Minibinder designs against serine/threonine-protein kinase B from Candidatus Venteria ishoeyi

Target sequence: MNHQMTVLFMSFVLSPLCFAESTVAPETAPMQIKQAAKPAQDKNANRQQLLQSKACQECDLSGMDLSGLDLTAANLNSAILKNVNLKGANLEGADLSGANLEGADLSAAKLKGAVLFNTILYKAKLEGTDLSDRSATEIKEMTSKPVQTPPVTSRGIRG

Starting binder: SPAAERQRREIREEFAGKEAEIRRHYARELAAGRQSPEETLAKFERNLRQLQRYYEEQMAEVQ

Backbone model:
Amino acid sequence: MNHQMTVLFMSFVLSPLCFAESTVAPETAPMQIKQAAKPAQDKNANRQQLLQSKACQECDLSGMDLSGLDLTAANLNSAILKNVNLKGANLEGADLSGANLEGADLSAAKLKGAVLFNTILYKAKLEGTDLSDRSATEIKEMTSKPVQTPPVTSRGIRG
Amino acid sequence: SPAAERQRREIREEFAGKEAEIRRHYARELAAGRQSPEETLAKFERNLRQLQRYYEEQMAEVQ
């Protein structure tokens, strides 16, 4: 069920009219450089790259320990950071746009000035996280499940 | 089941809405010229791929 639905979704959603392109574009994207980033993902190599250059776009760092690190202004655009340990890390000014931080531990991390457009923070731990440049409404939106079922209780309530 | 079908439909609709939001955001970034067009488009494409990946995970949970 899910695998057939996934294929059909990719075809339907990603074929919005004029682009009769493949729904999956692993190497055929018009912008040449997007596929050349990392053909094989070695998390230890990714971590070393991040530490050495402060850049690891679209790389897989899921589950890794990045606690306490100085990642100021790091480029983590669209990185996979699921369940990563970022406790106490300094991410001031970092680019986390499009990154997946679901389930990440950001306790006591510094995120002032970070770019968080379309960042997935569902289930992230944010206790003591410095988000002081953001409103409570923005924080609530960023931590909500991006895709949710409708409230069943409102439909299941009967007299 | 009817509940699962409603859930899948709503996930599809929300995904389409988020895709449109990403397209608008990066169209504005291109027009603003704050970064090179090449870098802006690369970010756009990476954002879409991450959204697709996350969407597939959500659909797999509908079971």
């Amino acid at each position: 069920m899910n695998h057939q639905m996934t294929v059909l979704f990719m075809s339907f959603v990603l074929s919005p009219l004029c682009f009769a392109e493949s729904t999956v574009a692993p190497e055929t994207a018009p912008m040449q450089i997007k596929q050349a980033a990392k053909p094989a993902q070695d998390k230890n190599a990714n971590r070393q790259q991040l530490l050495q250059s402060k850049a690891c776009q679209e790389c897989d760092l899921s589950g890794m320990d990045l606690s306490g690190l100085d990642l100021t202004a790091a480029n983590l655009n669209s990185a996979i950071l699921k369940n990563v340990n970022l406790k106490g890390a300094n991410l001031e000014g970092a680019d986390l746009s499009g990154a997946n931080l679901e389930g990440a531990d950001l306790s006591a991390a510094k995120l002032k000035g970070a770019v968080l457009f379309n960042t997935i923070l569902y289930k992230a731990k944010l206790e003591g996280t410095d988000l002081s440049d953001r409103s409570a409404t923005e924080i609530k939106e960023m931590t909500s499940k991006p895709v949710q079922t409708p409230p069943v209780t409102s439909r299941g309530i009967r007299g | 089941s009817p509940a699962a079908e409603r859930q899948r439909r709503e996930i599809r609709e929300e995904f389409a809405g988020k895709e449109a939001e990403i397209r608008r955001h990066y169209a504005r970034e291109l027009a603003a010229g704050r970064q090179s067009p090449e870098e802006t488009l690369a970010k756009f494409e990476r954002n879409l791929r991450q959204l697709q990946r996350y969407y597939e995970e959500q659909m797999a949970e509908v079971q």

All structures and binding outcomes here are predictions from modeled interfaces, not measurements.

The first design combined K18M and R49E. Binder K18 had rested against target P146, and R49 had formed a salt bridge with target E58. Predicted binding was much weaker, and no reliable pose emerged. Facing E58 with another acid probably turned attraction into repulsion, though K18M may have contributed.

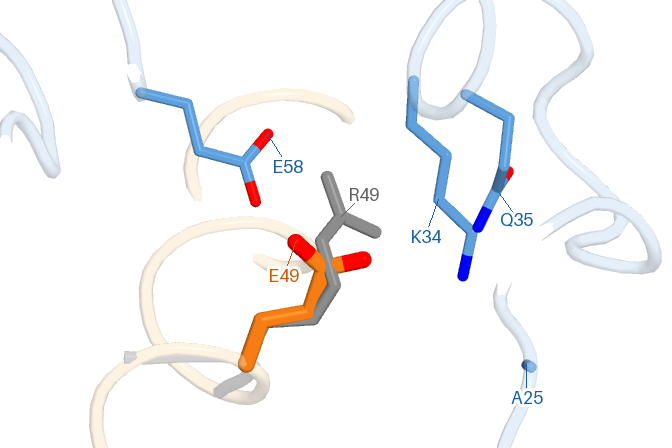
R49E near target E58, with the old side chain gray, the new one orange and target residues blue. In every panel, a dashed line is a polar contact in that particular model; the text goes by what most predictions agree on, which may be fewer bonds.

Next came E45I and E57D. Binder E45 had no steady partner, while E57 paired with target K82, close to the like-charged E102. This was a poorer predicted binder, with an uncertain placement. The shorter aspartate may have fallen short of K82, but the swaps were not separated.

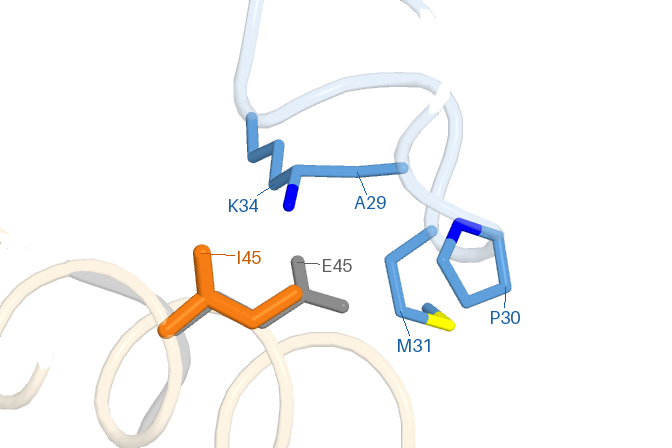
E45I with target A29, P30, M31 and K34.

E56N changed a second-helix residue that had no lasting target contact. It was predicted to be strongly deleterious and left the pose unresolved. Contacts did not explain this, although asparagine's low helix propensity might.

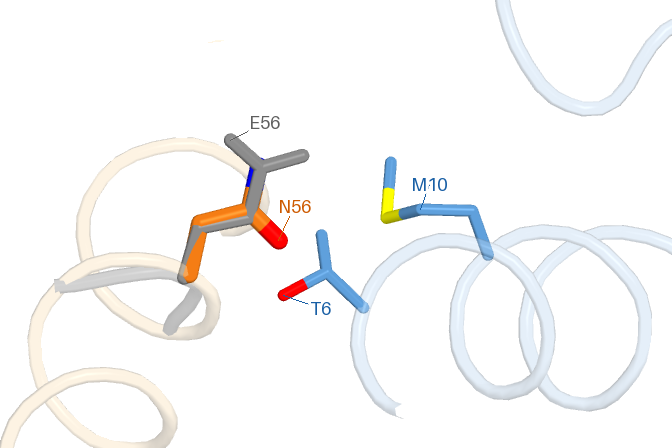
E56N with target T6 and M10.

E10L replaced a first-helix glutamate lying against target P150. The swap was predicted to be beneficial, and this became the best design so far. The binder shifted, with L10 still on P150. A nonpolar side chain plausibly suited the proline ring better than a charged one.

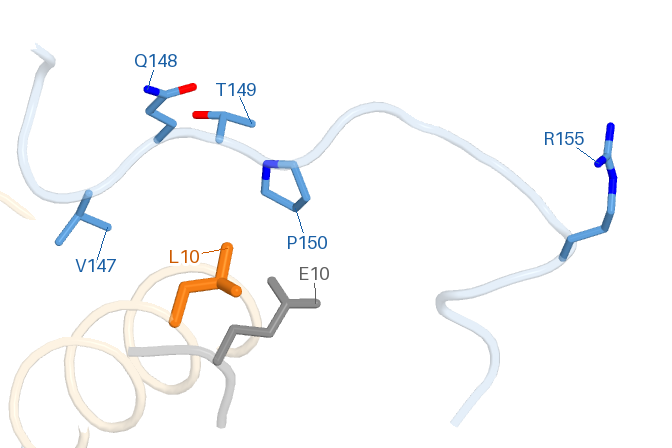
E10L beside target V147 through P150.

E21K and Y54L were tried together. Binder E21 had grazed target F117, and Y54 had packed against target I120 and P146. The design was far inferior by the score. K21 gained packing on F117 and a salt bridge to target E141, but L54 kept only I120. In the shifted pose, binder F15 and Q58 reached target V147, while E14 and Q50 lost contacts. Tyrosine's ring may have been needed to span I120 and P146.

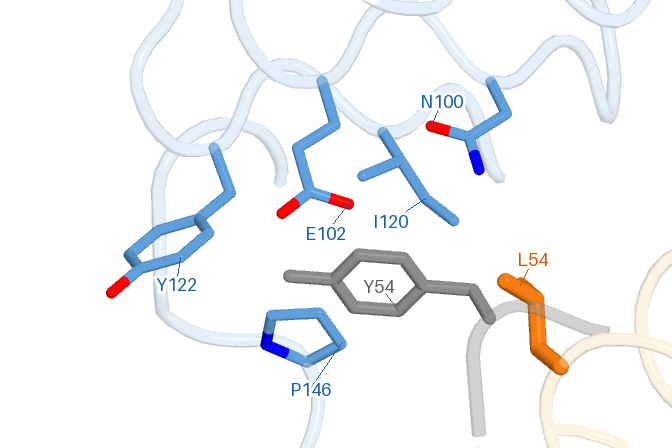
Y54L among target N100, E102, I120, Y122 and P146.

Another design paired R46Y with L48I. Binder R46 had lain against target Q57, E58 and S78 and hydrogen-bonded to N77 and, through its backbone, S78; L48 had no regular partner. The pair was predicted to be very harmful, and no dependable pose was found. Tyrosine probably could not reproduce arginine's charge and flexible reach on this polar patch.

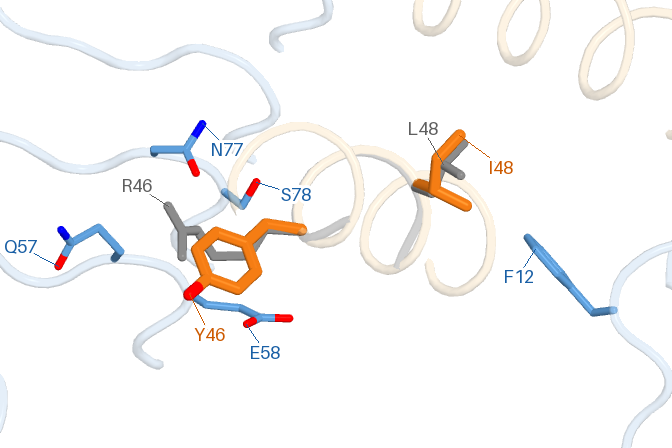
R46Y and L48I with target F12, Q57, E58, N77 and S78.

K43N, R53W and M59D came as a set. Binder K43 had touched target N77 and formed a salt bridge with D95, R53 had leaned on target I80, and M59 had no steady contact. Predicted binding fell sharply. N43 only brushed N77, W53 met target K38 and the backbone of A36, and D59 remained unengaged. The pose moved, costing binder R46 and Q50 a hydrogen bond each. Losing the D95 bridge was one plausible cause among several.

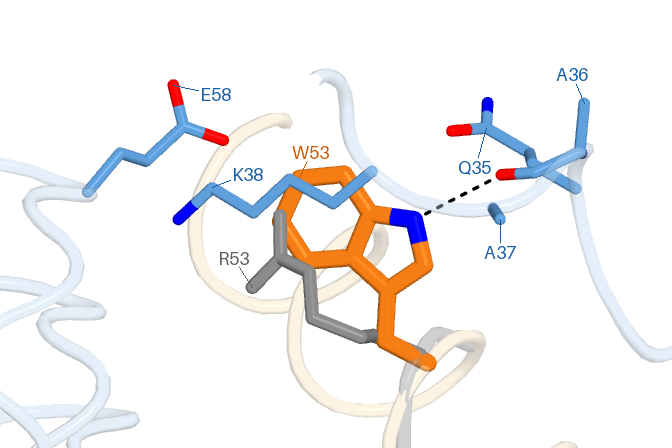
R53W with target Q35 through K38 and E58.

L48I was then tested alone, at a position with no steady target contact. It was predicted to be roughly neutral and was not kept. The pose shifted, but I48 found no partner either. This pointed to R46Y as the damaging half of the earlier pair.

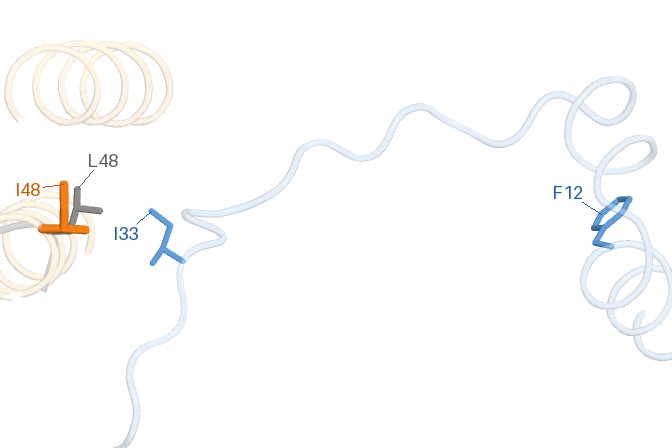
L48I with target F12 and I33.

K43E and R46G altered the binder's lysine at target D95 and its arginine at target Q57, E58, N77 and S78. The result was a much poorer predicted binder with no settled placement. Glutamate likely repelled D95, while glycine removed the arginine's side-chain contacts and may have loosened the helix.

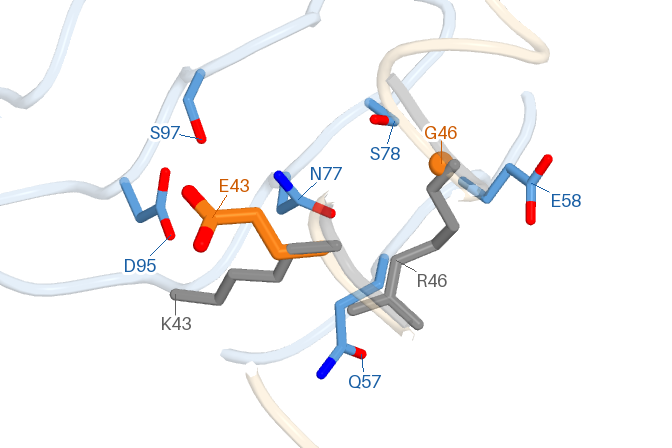
R46G and K43E near target E58, N77, S78 and D95.

The next design carried H25M, R46H and N47T. Binder H25 had sat on target F117, R46 had held its polar patch, and N47 had hydrogen-bonded to target S78 and the G98 backbone. It was greatly inferior by the score, and its pose was uncertain. Shorter side chains at 46 and branching at 47 may have disrupted the hydrogen bonds, though no swap was isolated.

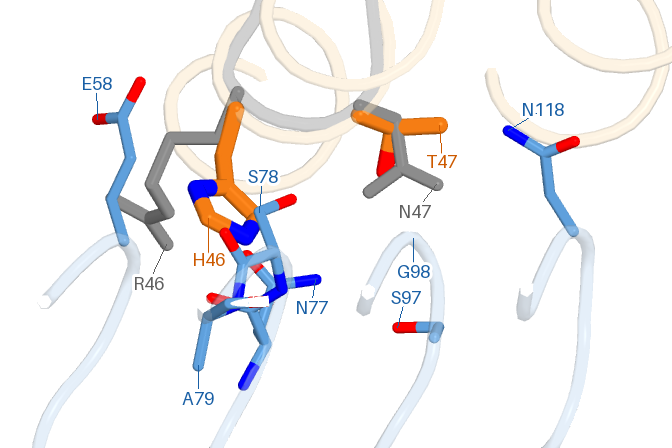
N47T and R46H near target E58, N77, S78, G98 and N118.

E14Y was combined with Q50N. Binder E14 had packed against target P146 and V147, while Q50 had bonded to the backbone of target S78 and A79 and touched N100. Predicted binding was far weaker. In a shifted pose, Y14 touched only P146, N50 lay on S78 and bonded to the G98 backbone, and binder F44 met target F12. Asparagine may have been too short to preserve glutamine's network.

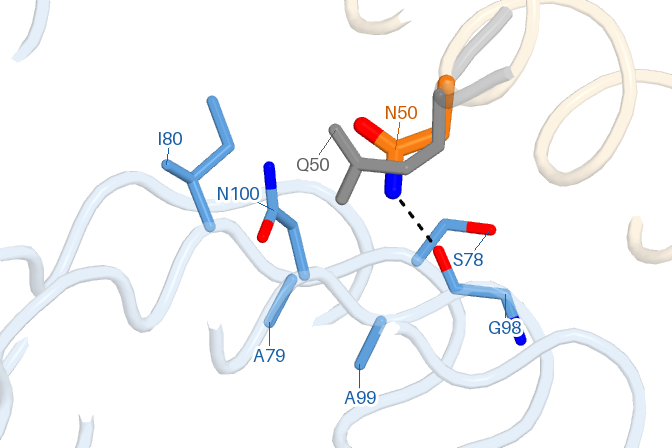
Q50N with target S78, A79, G98 and N100.

R12L, N47Y and M59S followed. Of the old residues, only N47 had steady contacts, its hydrogen bonds to target S78 and G98. The set was predicted to be highly deleterious, and no convincing pose appeared. A bulky ring may not have fitted asparagine's small polar site, though the other swaps could have mattered.

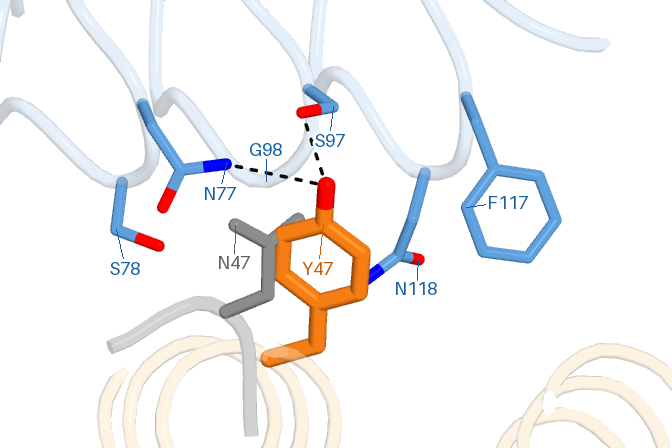
N47Y among target S78, G98, F117 and N118.

R12Y and Q58K changed binder residues that had no steady target contact in the best design so far. This design was superior by the score and was carried forward. The pose adjusted: Y12 skimmed target M31, Q32 and I33, while K58 formed a salt bridge with target E102 and packed on P146. The lysine may also have offset repulsion between binder E57 and E102, but its share of the gain was not isolated.

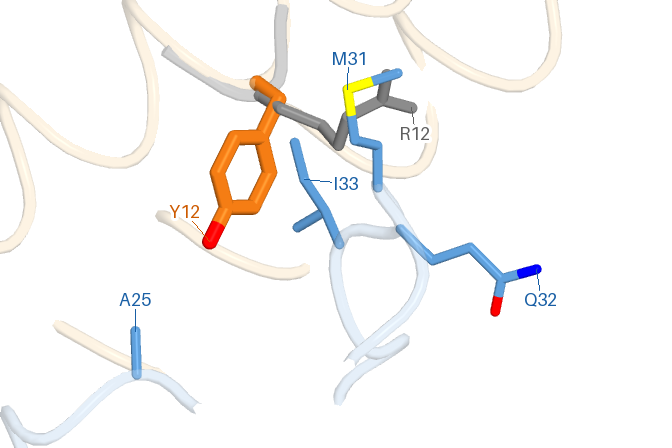
R12Y with target A25, M31, Q32 and I33.

R46E was paired with Q52M. Binder R46 had still contacted target Q57, E58, N77 and S78, whereas Q52 had only grazed target I33, K34 and A36. Predicted binding dropped steeply, leaving no trustworthy pose. An acid beside E58 was the likelier cause, consistent with the other replacements of R46.

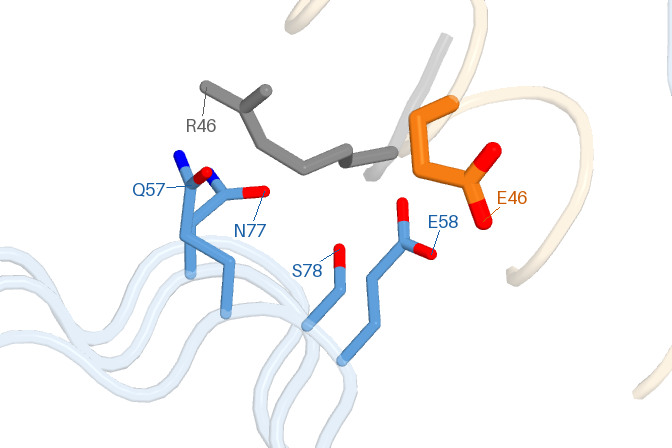
R46E with target Q57, E58, N77 and S78.

A3E and I11L both lay in the binder's first helix, where A3 had no steady partner and I11 rested on target V147. Together they were predicted to be helpful, giving a new best design so far. The pose shifted, but E3 stayed free and L11 remained on V147, so contacts offered no clear explanation.

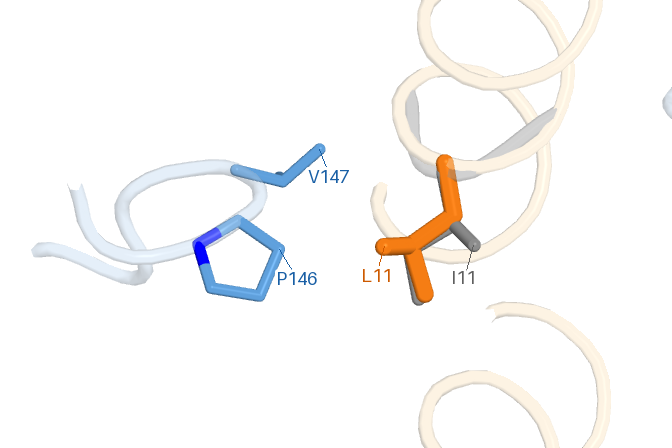
I11L beside target P146 and V147.

Q7E, L11I and E14Y were applied to that design. Binder Q7 had touched target T149, L11 had packed on V147, and E14 had both touched V147 and bonded to its backbone. Predicted binding was stronger, and the swaps were kept. E7 formed a salt bridge with target K145, Y14 lay along P146, V147 and Q148, and I11 made only light contact. As the pose moved, binder F15 gained P146 and Y54 gained E102, while L10 left V147. The new charge pair and ring packing may both have helped. Tyrosine's presence here also suggested that Q50N caused the earlier loss, although the backgrounds differed.

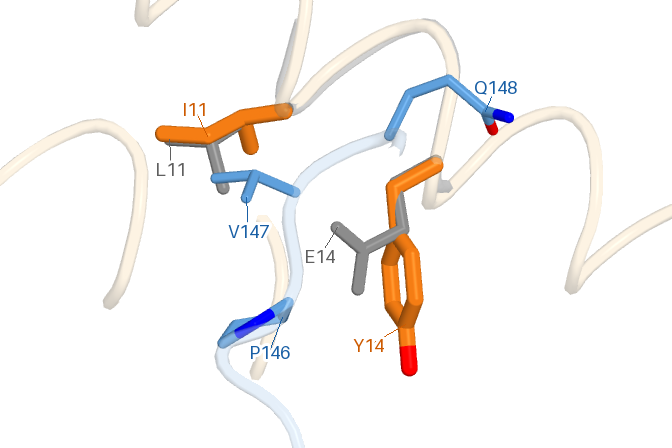
E14Y and L11I along target P146, V147 and Q148.

This was the best design overall, a far better predicted binder than the start, with a confidently modeled interface. It retained A3E, Q7E, E10L, R12Y, E14Y and Q58K, and position 11 was back to isoleucine.

Final binder: SPEAERERRLIYEYFAGKEAEIRRHYARELAAGRQSPEETLAKFERNLRQLQRYYEEKMAEVQ

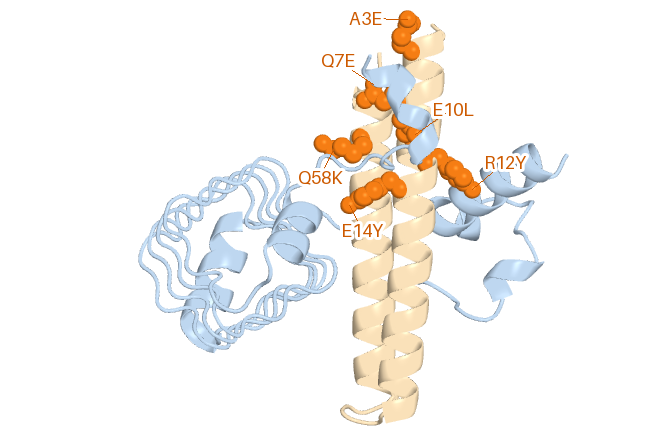
The final complex, with the target pale blue, the binder pale orange and side chains changed from the start as orange spheres.

The predictions favored a polar, largely basic face on the binder's second helix: K43 for target D95, R46 and R49 around target E58, and K58 for target E102, with acidic E57 for target K82. Binder N47 and Q50 supplied hydrogen bonds around target S78, A79, G98 and N118. Elsewhere, nonpolar and ring side chains were favored: binder L10, Y14, F15 and Y54 along target P146 to Q148, and I22 and H25 on target F117, with binder E7 pairing with target K145.

The modeled results argued against acids at binder positions 43, 46 and 49, replacing R46 or N47, and shortening Q50, Y54 or E57, though this evidence came from combined swaps. E56N showed that even a position without steady target contact could carry a large predicted cost.